# Side-chain recognition between a minibinder and a bacterial tRNA-specific adenosine deaminase

The site on this bacterial tRNA-specific adenosine deaminase posed a problem of mixed chemistry. Its loops and helices set charged side chains beside nonpolar ones and exposed stretches of backbone. A binder had to cover this uneven surface while compensating any polar group that it removed from water.

Target sequence: MQDRSVDESFMRIALQEANKAFDEGEIPVGAVIVLNDTVIASAHNTKERNGDPTAHAEINVIRAASLKLTKEEFARCTLYVTLEPCVMCAGALLQARFERIVFGTLDPRAGACWSLYRIPEDKRLPWRCKIQGGVLAVECKKILDDFFRLLRGGWRGGRAVEGGRLEID

Starting minibinder, 78 residues: QGEEDEEVYEYEDEDYHLVVFFYQNPDGEYYAELYAIPKSGGEAKSFNLPIEGLEAYKDPNSPESLAVAEEFFELAKQ

In silico complex, binder last:
Amino acid sequence: MQDRSVDESFMRIALQEANKAFDEGEIPVGAVIVLNDTVIASAHNTKERNGDPTAHAEINVIRAASLKLTKEEFARCTLYVTLEPCVMCAGALLQARFERIVFGTLDPRAGACWSLYRIPEDKRLPWRCKIQGGVLAVECKKILDDFFRLLRGGWRGGRAVEGGRLEID
Amino acid sequence: QGEEDEEVYEYEDEDYHLVVFFYQNPDGEYYAELYAIPKSGGEAKSFNLPIEGLEAYKDPNSPESLAVAEEFFELAKQ
């Protein structure tokens, strides 16, 4: 029996990671891997800090969890991520064989779990993940909107600085 | 910009939480996308609906937004 409040509690942990990314000047996406209602790993986007275009929250959290889990344990995990995974990450989630993927808000321009493609549910592939979106979607969208508004020079203009701090003019 | 017109709203009745996205895809097509999450537990249901544009959906309480939510509540029940 699925309980929305349980999914929301884990997504809120992913949002805490997204807030860390925000403070670091990174696109604020956070992710959490859960096994048996226990948080195994959490991470956020570090693309700019690492100079690595593949250092998305999903990739970082898989790498962190791989230090702790067997292949069989991954197949029983749920991933929570604040933004719909892109094509690269959808492929990584299939490679890791997650049982379930829960995302917050849609990514209409790059999303590969619902918006552009449904890669994790494609029956031609050897693994399928259960997919759910919309968990804390309003909050997940808001942090992204706030970030991009500051980058575009919202009220006073803002930019990421070393250490993730933003300055509002 | 078009991104600023895209909205996410939450609705509920006695049985479901609905999360509705109103957005434009890269090909310029408009959609209302929905997740209906049962309060009793169980798997969420998802639906989508092509729409004509985003203007009518800028207010969660507009007649157009409420009509979409009501249609999705009915679809979620069967």

The starting design faced the target with four strands and their adjoining loops. Each mutant was made from the best design so far, called the current lead, and compared with it. All structures and changes in binding described here were computed, not measured.

## Ser40→Phe

Ser40 lay in a binder loop and had no steady contact with the target. Binding under Ser40→Phe was predicted to be severely impaired, and the starting design remained the lead. The mutant could not be placed reliably on the target, and the contacts offered no explanation.

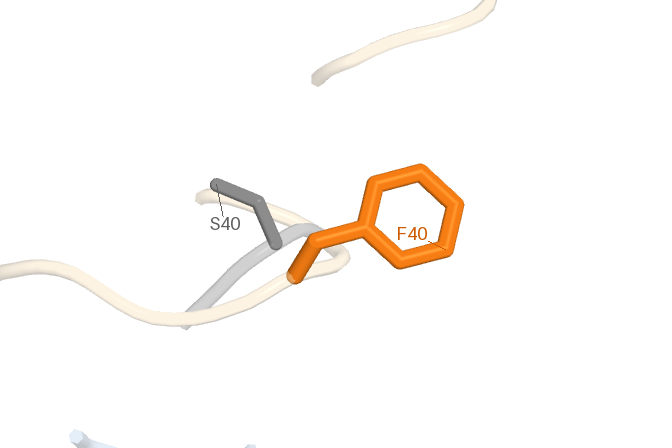
Ser40→Phe overlaid on the lead's pose, with the old side chain gray and the new one orange; target residues, blue in the close-ups, were too distant to be drawn here. The close-ups each come from a single predicted structure, whose polar contacts are dashed; the text counts only contacts that most of the models share.

## Gln24→Trp

Gln24, on the binder's second strand, only grazed target Pro108 and Arg109. The modelled interface for Gln24→Trp was far worse than that of the current lead, and the substitution was dropped. No dependable bound arrangement emerged. The bulky indole may have been hard to accommodate beside the target loop.

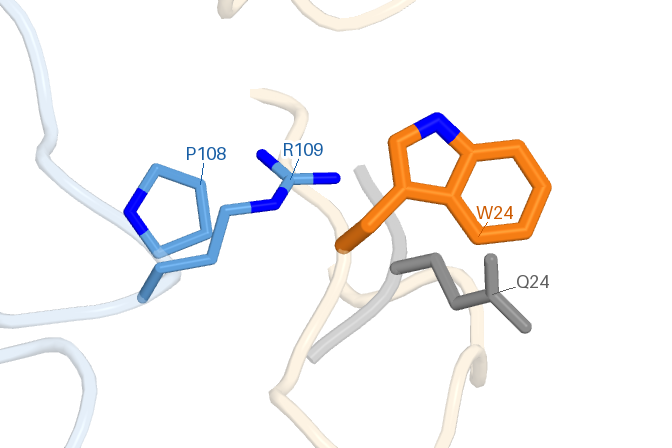
Gln24→Trp overlaid on the lead's pose, with target Pro108 and Arg109.

## Ile37→Phe

Ile37, on the binder's third strand, rested against target Arg4. Relative to the current lead, Ile37→Phe made the design a much better predicted binder, and it was carried forward.

The ring kept the contact with Arg4 and extended to target Gln132 and Val135, probably covering surface that the shorter isoleucine could not reach. Elsewhere, binder Tyr35 met target Gly134 and binder Gln24 gained a backbone hydrogen bond to target Arg109, while binder Glu10 lost its salt bridge to Arg4.

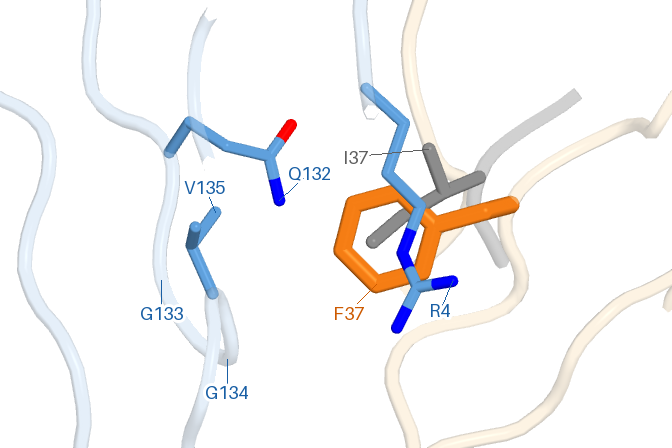
Ile37→Phe with target Arg4, Gln132, Gly133, Gly134 and Val135.

## Glu6→Met

Glu6, on the binder's first strand, formed a salt bridge with target Arg109 and a backbone hydrogen bond to target Lys141. Glu6→Met amounted to a predicted improvement and entered the lead.

Methionine preserved the backbone bond and lay against target Leu106, Pro108 and Lys141. The salt bridge disappeared, as did links from binder Glu3 and Gln24 to Arg109. Burying a flexible nonpolar chain apparently outweighed these polar interactions, for which water competes.

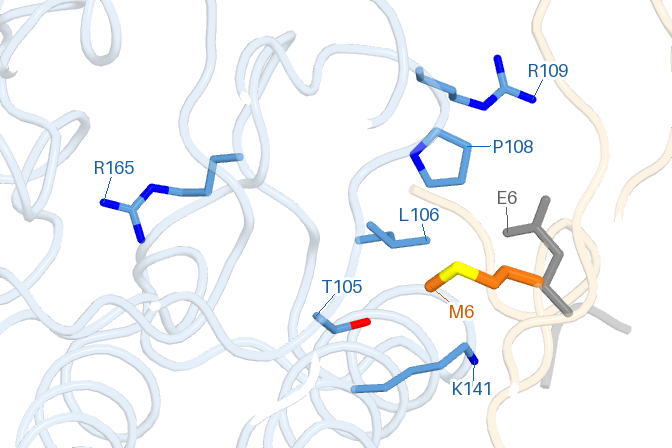
Glu6→Met with target Thr105, Leu106, Pro108, Arg109 and Lys141.

## Val8→Glu

Further along that strand, binder Val8 nestled against Ala137, Val138 and Lys141 of a target helix. Predicted binding fell sharply under Val8→Glu, and valine stayed. The complex could not be modelled with confidence. A carboxylate would probably have paid heavily for shedding water against this nonpolar patch, despite the nearby lysine.

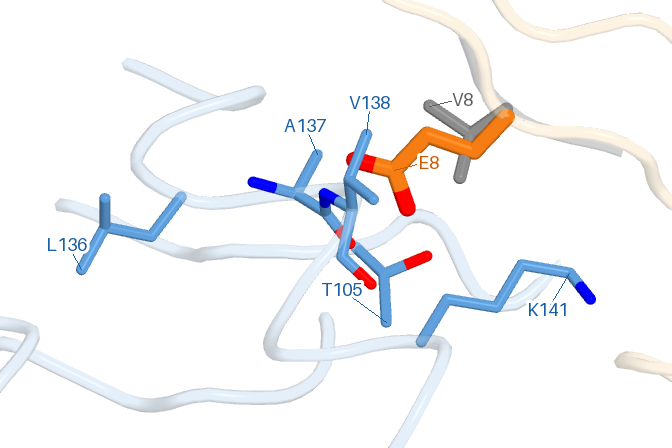
Val8→Glu overlaid on the lead's pose, with target Ala137, Val138 and Lys141.

## Tyr35→Thr

Tyr35, on the binder's third strand, covered target Trp114, Gly133 and Gly134. The computed interface for Tyr35→Thr was far poorer than that of the current lead, which was retained. Threonine merely brushed target Gln132 and Gly133. Glycines leave their backbone open to a flat ring, and the short, branched replacement seemed unable to supply that cover.

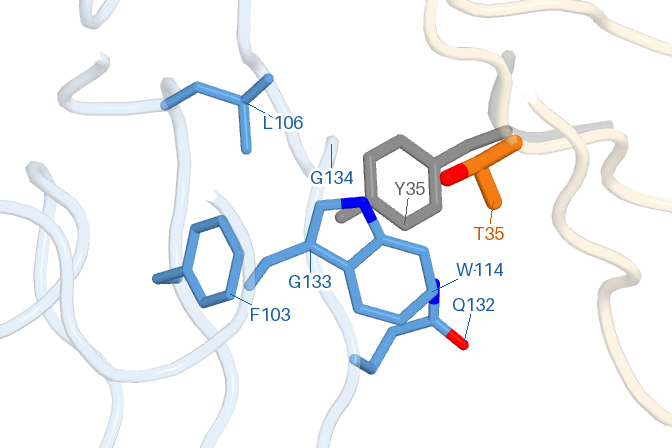
Tyr35→Thr with target Trp114, Gln132, Gly133 and Gly134.

## Phe37→Gln

In the current lead, binder Phe37 touched target Arg4, Gln132, Gly134 and Val135. By comparison, Phe37→Gln gave a much weaker predicted binder and was set aside. Glutamine held only the contact with Arg4, as isoleucine had, which suggested that this position's value lay in the ring's broader coverage.

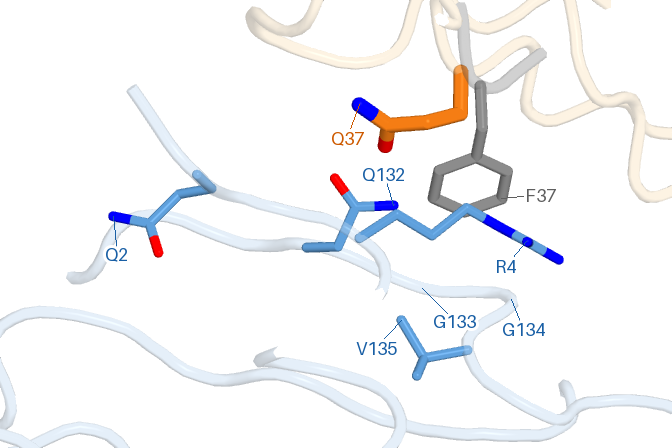
Phe37→Gln with target Arg4, Gln132, Gly134 and Val135.

## Met6→Trp

Binder Met6 lay against target Leu106, Pro108 and Lys141. Met6→Trp was a computed setback and was not kept. Tryptophan retained Pro108 and Lys141, including the backbone bond, and added a hydrogen bond to target Thr105, but it lost Leu106. The new bond apparently did not repay the packing that the more pliable methionine provided.

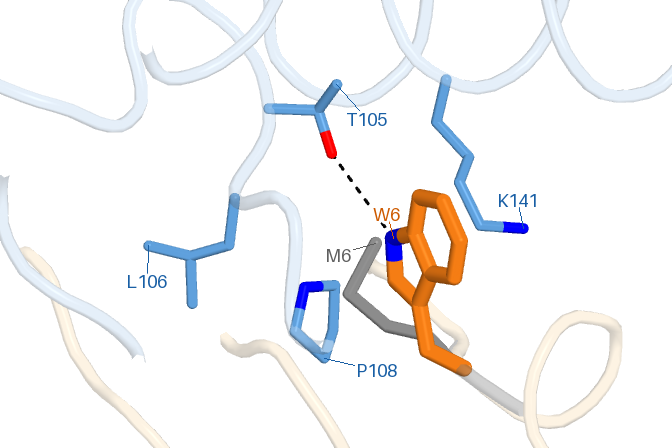
Met6→Trp with target Thr105, Leu106, Pro108 and Lys141.

## Glu3→Tyr with Phe37→Gln

Glu3, in a binder loop, was at this stage salt-bridged to target Arg152, while binder Phe37 spanned target Arg4, Gln132, Gly134 and Val135. Binding under Glu3→Tyr and Phe37→Gln together was predicted to be impaired, and neither was adopted.

Tyr3 contacted target Leu83, Asp107, Pro108 and Leu144 and made a backbone hydrogen bond to Lys141. Gln37 again reached only Arg4, and binder Val19 gained contact with target Gly134. The loss was smaller than with Phe37→Gln alone, so the tyrosine probably offset part of the cost.

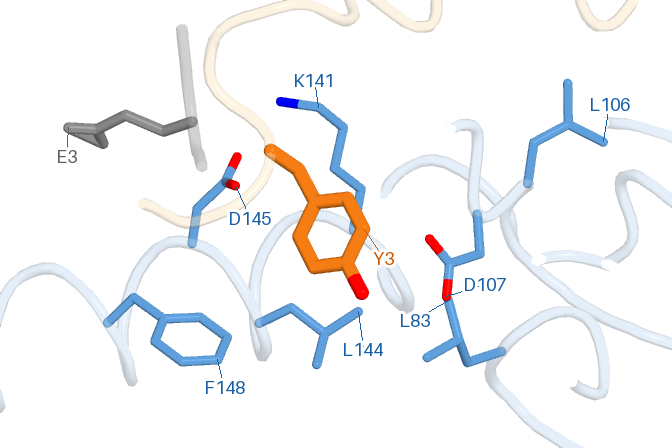
Glu3→Tyr with target Leu83, Asp107, Lys141, Leu144 and Phe148.

## Gln24→Ile

Binder Gln24 now made only glancing contact with target Pro108. The modelled interface for Gln24→Ile was about equal to that of the current lead, so glutamine remained. Isoleucine skimmed the same proline, consistent with a peripheral position that offered little to gain, although it had not tolerated the much larger tryptophan.

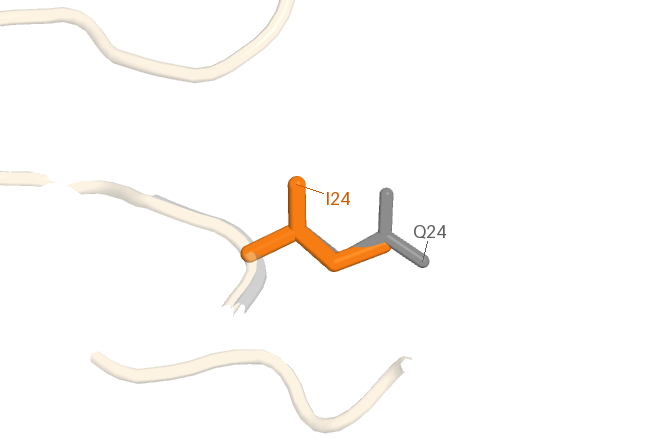
Gln24→Ile, with no target residue near enough to be drawn.

## Tyr35→Phe

Binder Tyr35 still lay over target Trp114, Gly133 and Gly134. Relative to the current lead, Tyr35→Phe produced a better predicted binder, which took its place. Phenylalanine kept those contacts and added target Leu106. Removing the hydroxyl may have let the ring settle into its nonpolar surroundings without sacrificing the breadth that threonine lacked.

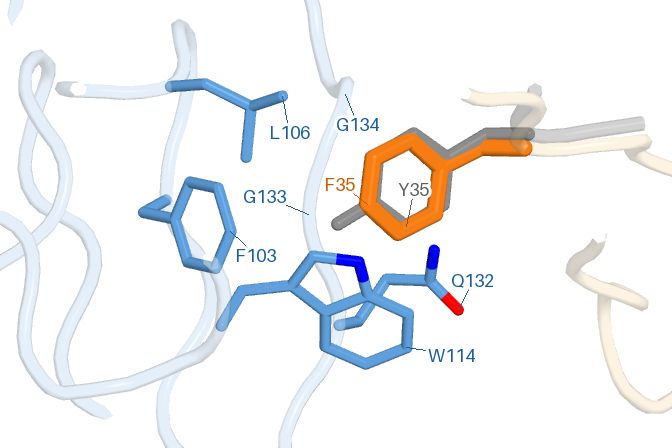
Tyr35→Phe with target Leu106, Trp114, Gly133 and Gly134.

## Met6→Arg

Binder Met6 touched target Leu106 and Pro108 and held Lys141 through both packing and a backbone hydrogen bond. Met6→Arg came out as a predicted step backward, and methionine was retained.

Arginine hydrogen-bonded to target Thr105 and the Leu106 backbone and stayed against Pro108 and Lys141, while binder Glu10 regained its salt bridge to target Arg4. However, the packing against Leu106 and the backbone bond to Lys141 were lost. As with tryptophan, polar bonds seemed a poor exchange for nonpolar contact with the leucine.

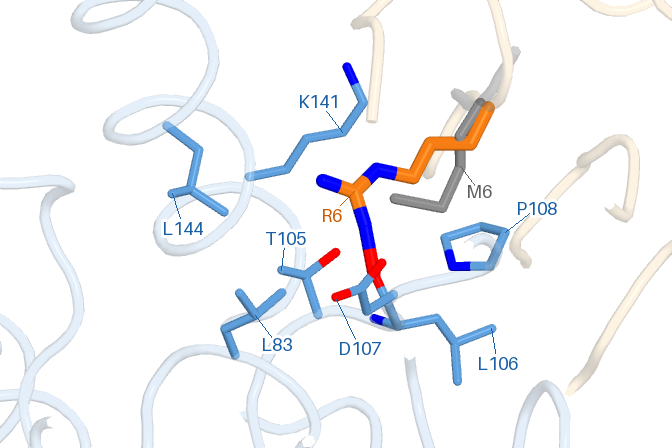
Met6→Arg with target Thr105, Leu106, Pro108 and Lys141.

## Val19→Leu

Val19, on the binder's second strand, lay just within reach of target Gly134 and Ala137. Binding was expected to weaken under Val19→Leu, and the lead was unchanged. Leucine made firmer contact with Ala137, while binder Glu10 exchanged contact with target Val138 for the salt bridge to target Arg4. These shifts did not clearly explain the loss.

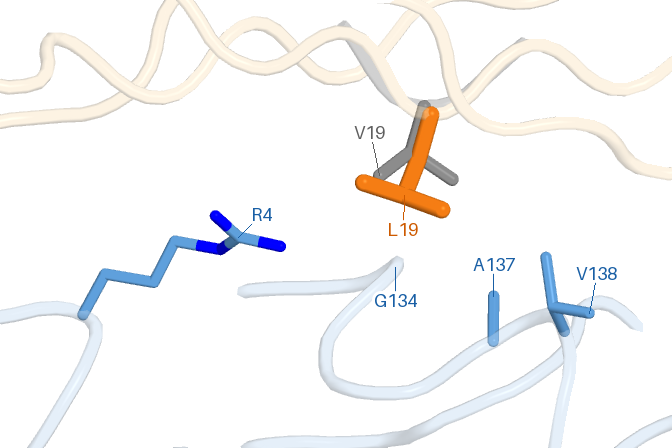
Val19→Leu with target Arg4, Gly134, Ala137 and Val138.

## Glu3→Phe with Leu34→Ala

In the current lead, neither loop residue Glu3 nor third-strand Leu34 touched the target consistently. The computed interface for Glu3→Phe with Leu34→Ala was better than the lead's, and both substitutions were carried forward.

Phe3 settled against target Leu83, Asp107, Leu144 and Phe148, whereas Ala34 made no lasting contact. Binder Glu10 again traded target Val138 for Arg4, and binder Phe35 lost touch with target Leu106. Aromatic cover of a largely nonpolar patch was a plausible source of the gain, but neither substitution was tested alone, so the credit could not be assigned.

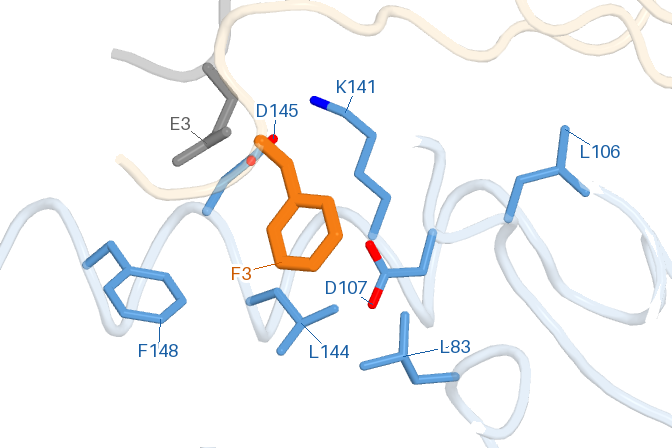
Glu3→Phe with target Leu83, Asp107, Leu144 and Phe148.

## Glu33→Asp with Phe35→Pro

On the binder's third strand, Glu33 leaned on target Leu106 and Trp114 and hydrogen-bonded to the latter, while Phe35 covered target Trp114, Gly133 and Gly134. Relative to the current lead, Glu33→Asp with Phe35→Pro gave a poorer predicted binder, and the pair was discarded.

Asp33 kept only the hydrogen bond, and Pro35 scarcely reached target Gln132, Gly133 and Gly134. Binder Phe37 lost Gly134, while binder Glu10 regained target Val138. Proline removed both an aromatic ring and a backbone hydrogen-bond donor from the strand, but this mutant alone could not separate the two substitutions.

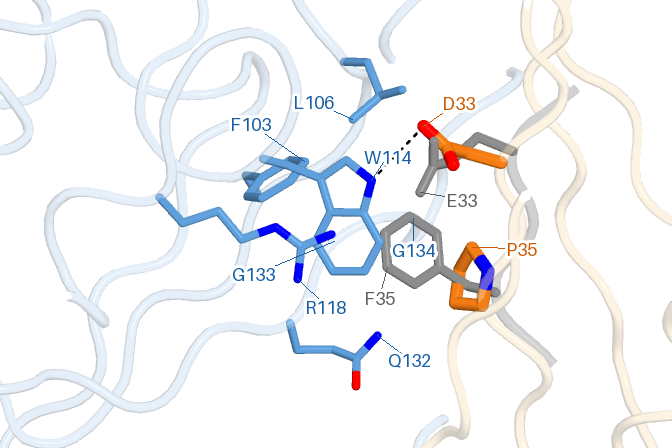
Phe35→Pro and Glu33→Asp with target Leu106, Trp114, Gln132, Gly133 and Gly134.

## Glu33→Asp

Binder Glu33, the neighbour of target Leu106 and Trp114, was also shortened on its own. Glu33→Asp amounted to a roughly neutral change in predicted binding, and the lead kept glutamate. Aspartate preserved the hydrogen bond to Trp114 without the packing, and binder Glu10 again touched target Val138. The glutamate's packing therefore seemed dispensable, which pointed to proline as the cause of the preceding loss.

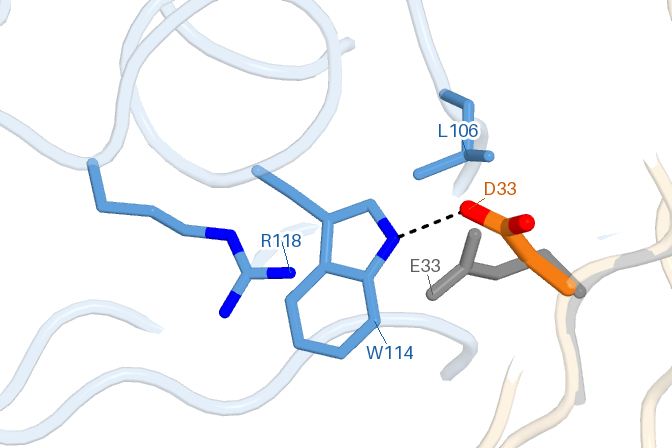
Glu33→Asp with target Leu106, Trp114 and Arg118.

## The final design and the preferences of the site

The best design combined Glu3→Phe, Glu6→Met, Leu34→Ala, Tyr35→Phe and Ile37→Phe. It was predicted to bind far better than the start, with a confidently modelled interface.

Final sequence: QGFEDMEVYEYEDEDYHLVVFFYQNPDGEYYAEAFAFPKSGGEAKSFNLPIEGLEAYKDPNSPESLAVAEEFFELAKQ

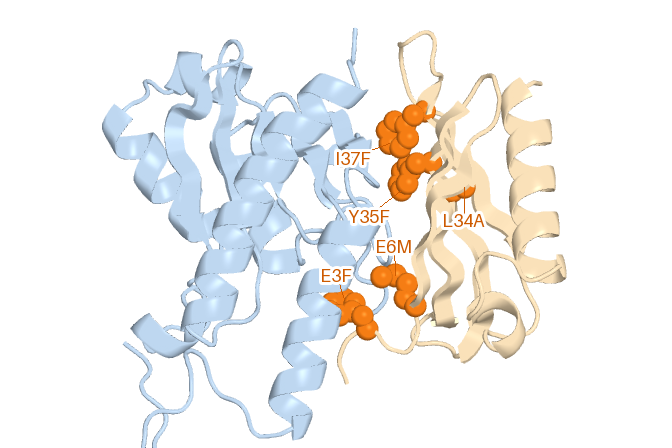
The final complex, with the target pale blue, the binder pale orange and the side chains that differ from the start as orange spheres.

The predictions favored nonpolar side chains matched in shape to each part of the site. Phenylalanine suited binder position 35, over target Trp114, Gly133 and Gly134, and position 37, across target Arg4, Gln132, Gly134 and Val135. Position 6 did best with a flexible methionine against target Leu106 and Pro108, and position 8 with valine against the target helix. An aromatic ring at position 3, near target Leu83 and Leu144, appeared useful, though only in paired substitutions.

Binder Phe21 and Tyr23 added packing around target Leu106 but were never varied. Also untested were the salt bridges from binder Glu4, Asp5 and Glu10 to target Arg152, Arg109 and Arg4, respectively. At binder position 33, either acidic side chain served as a hydrogen-bond partner for target Trp114.

On the binder, the predictions disfavored charge at positions 6 and 8, tryptophan at 6 and 24, leucine at 19, phenylalanine at 40, and loss of the rings at 35 and 37. Where nonpolar contact was traded for new hydrogen bonds, they favored keeping the nonpolar contact.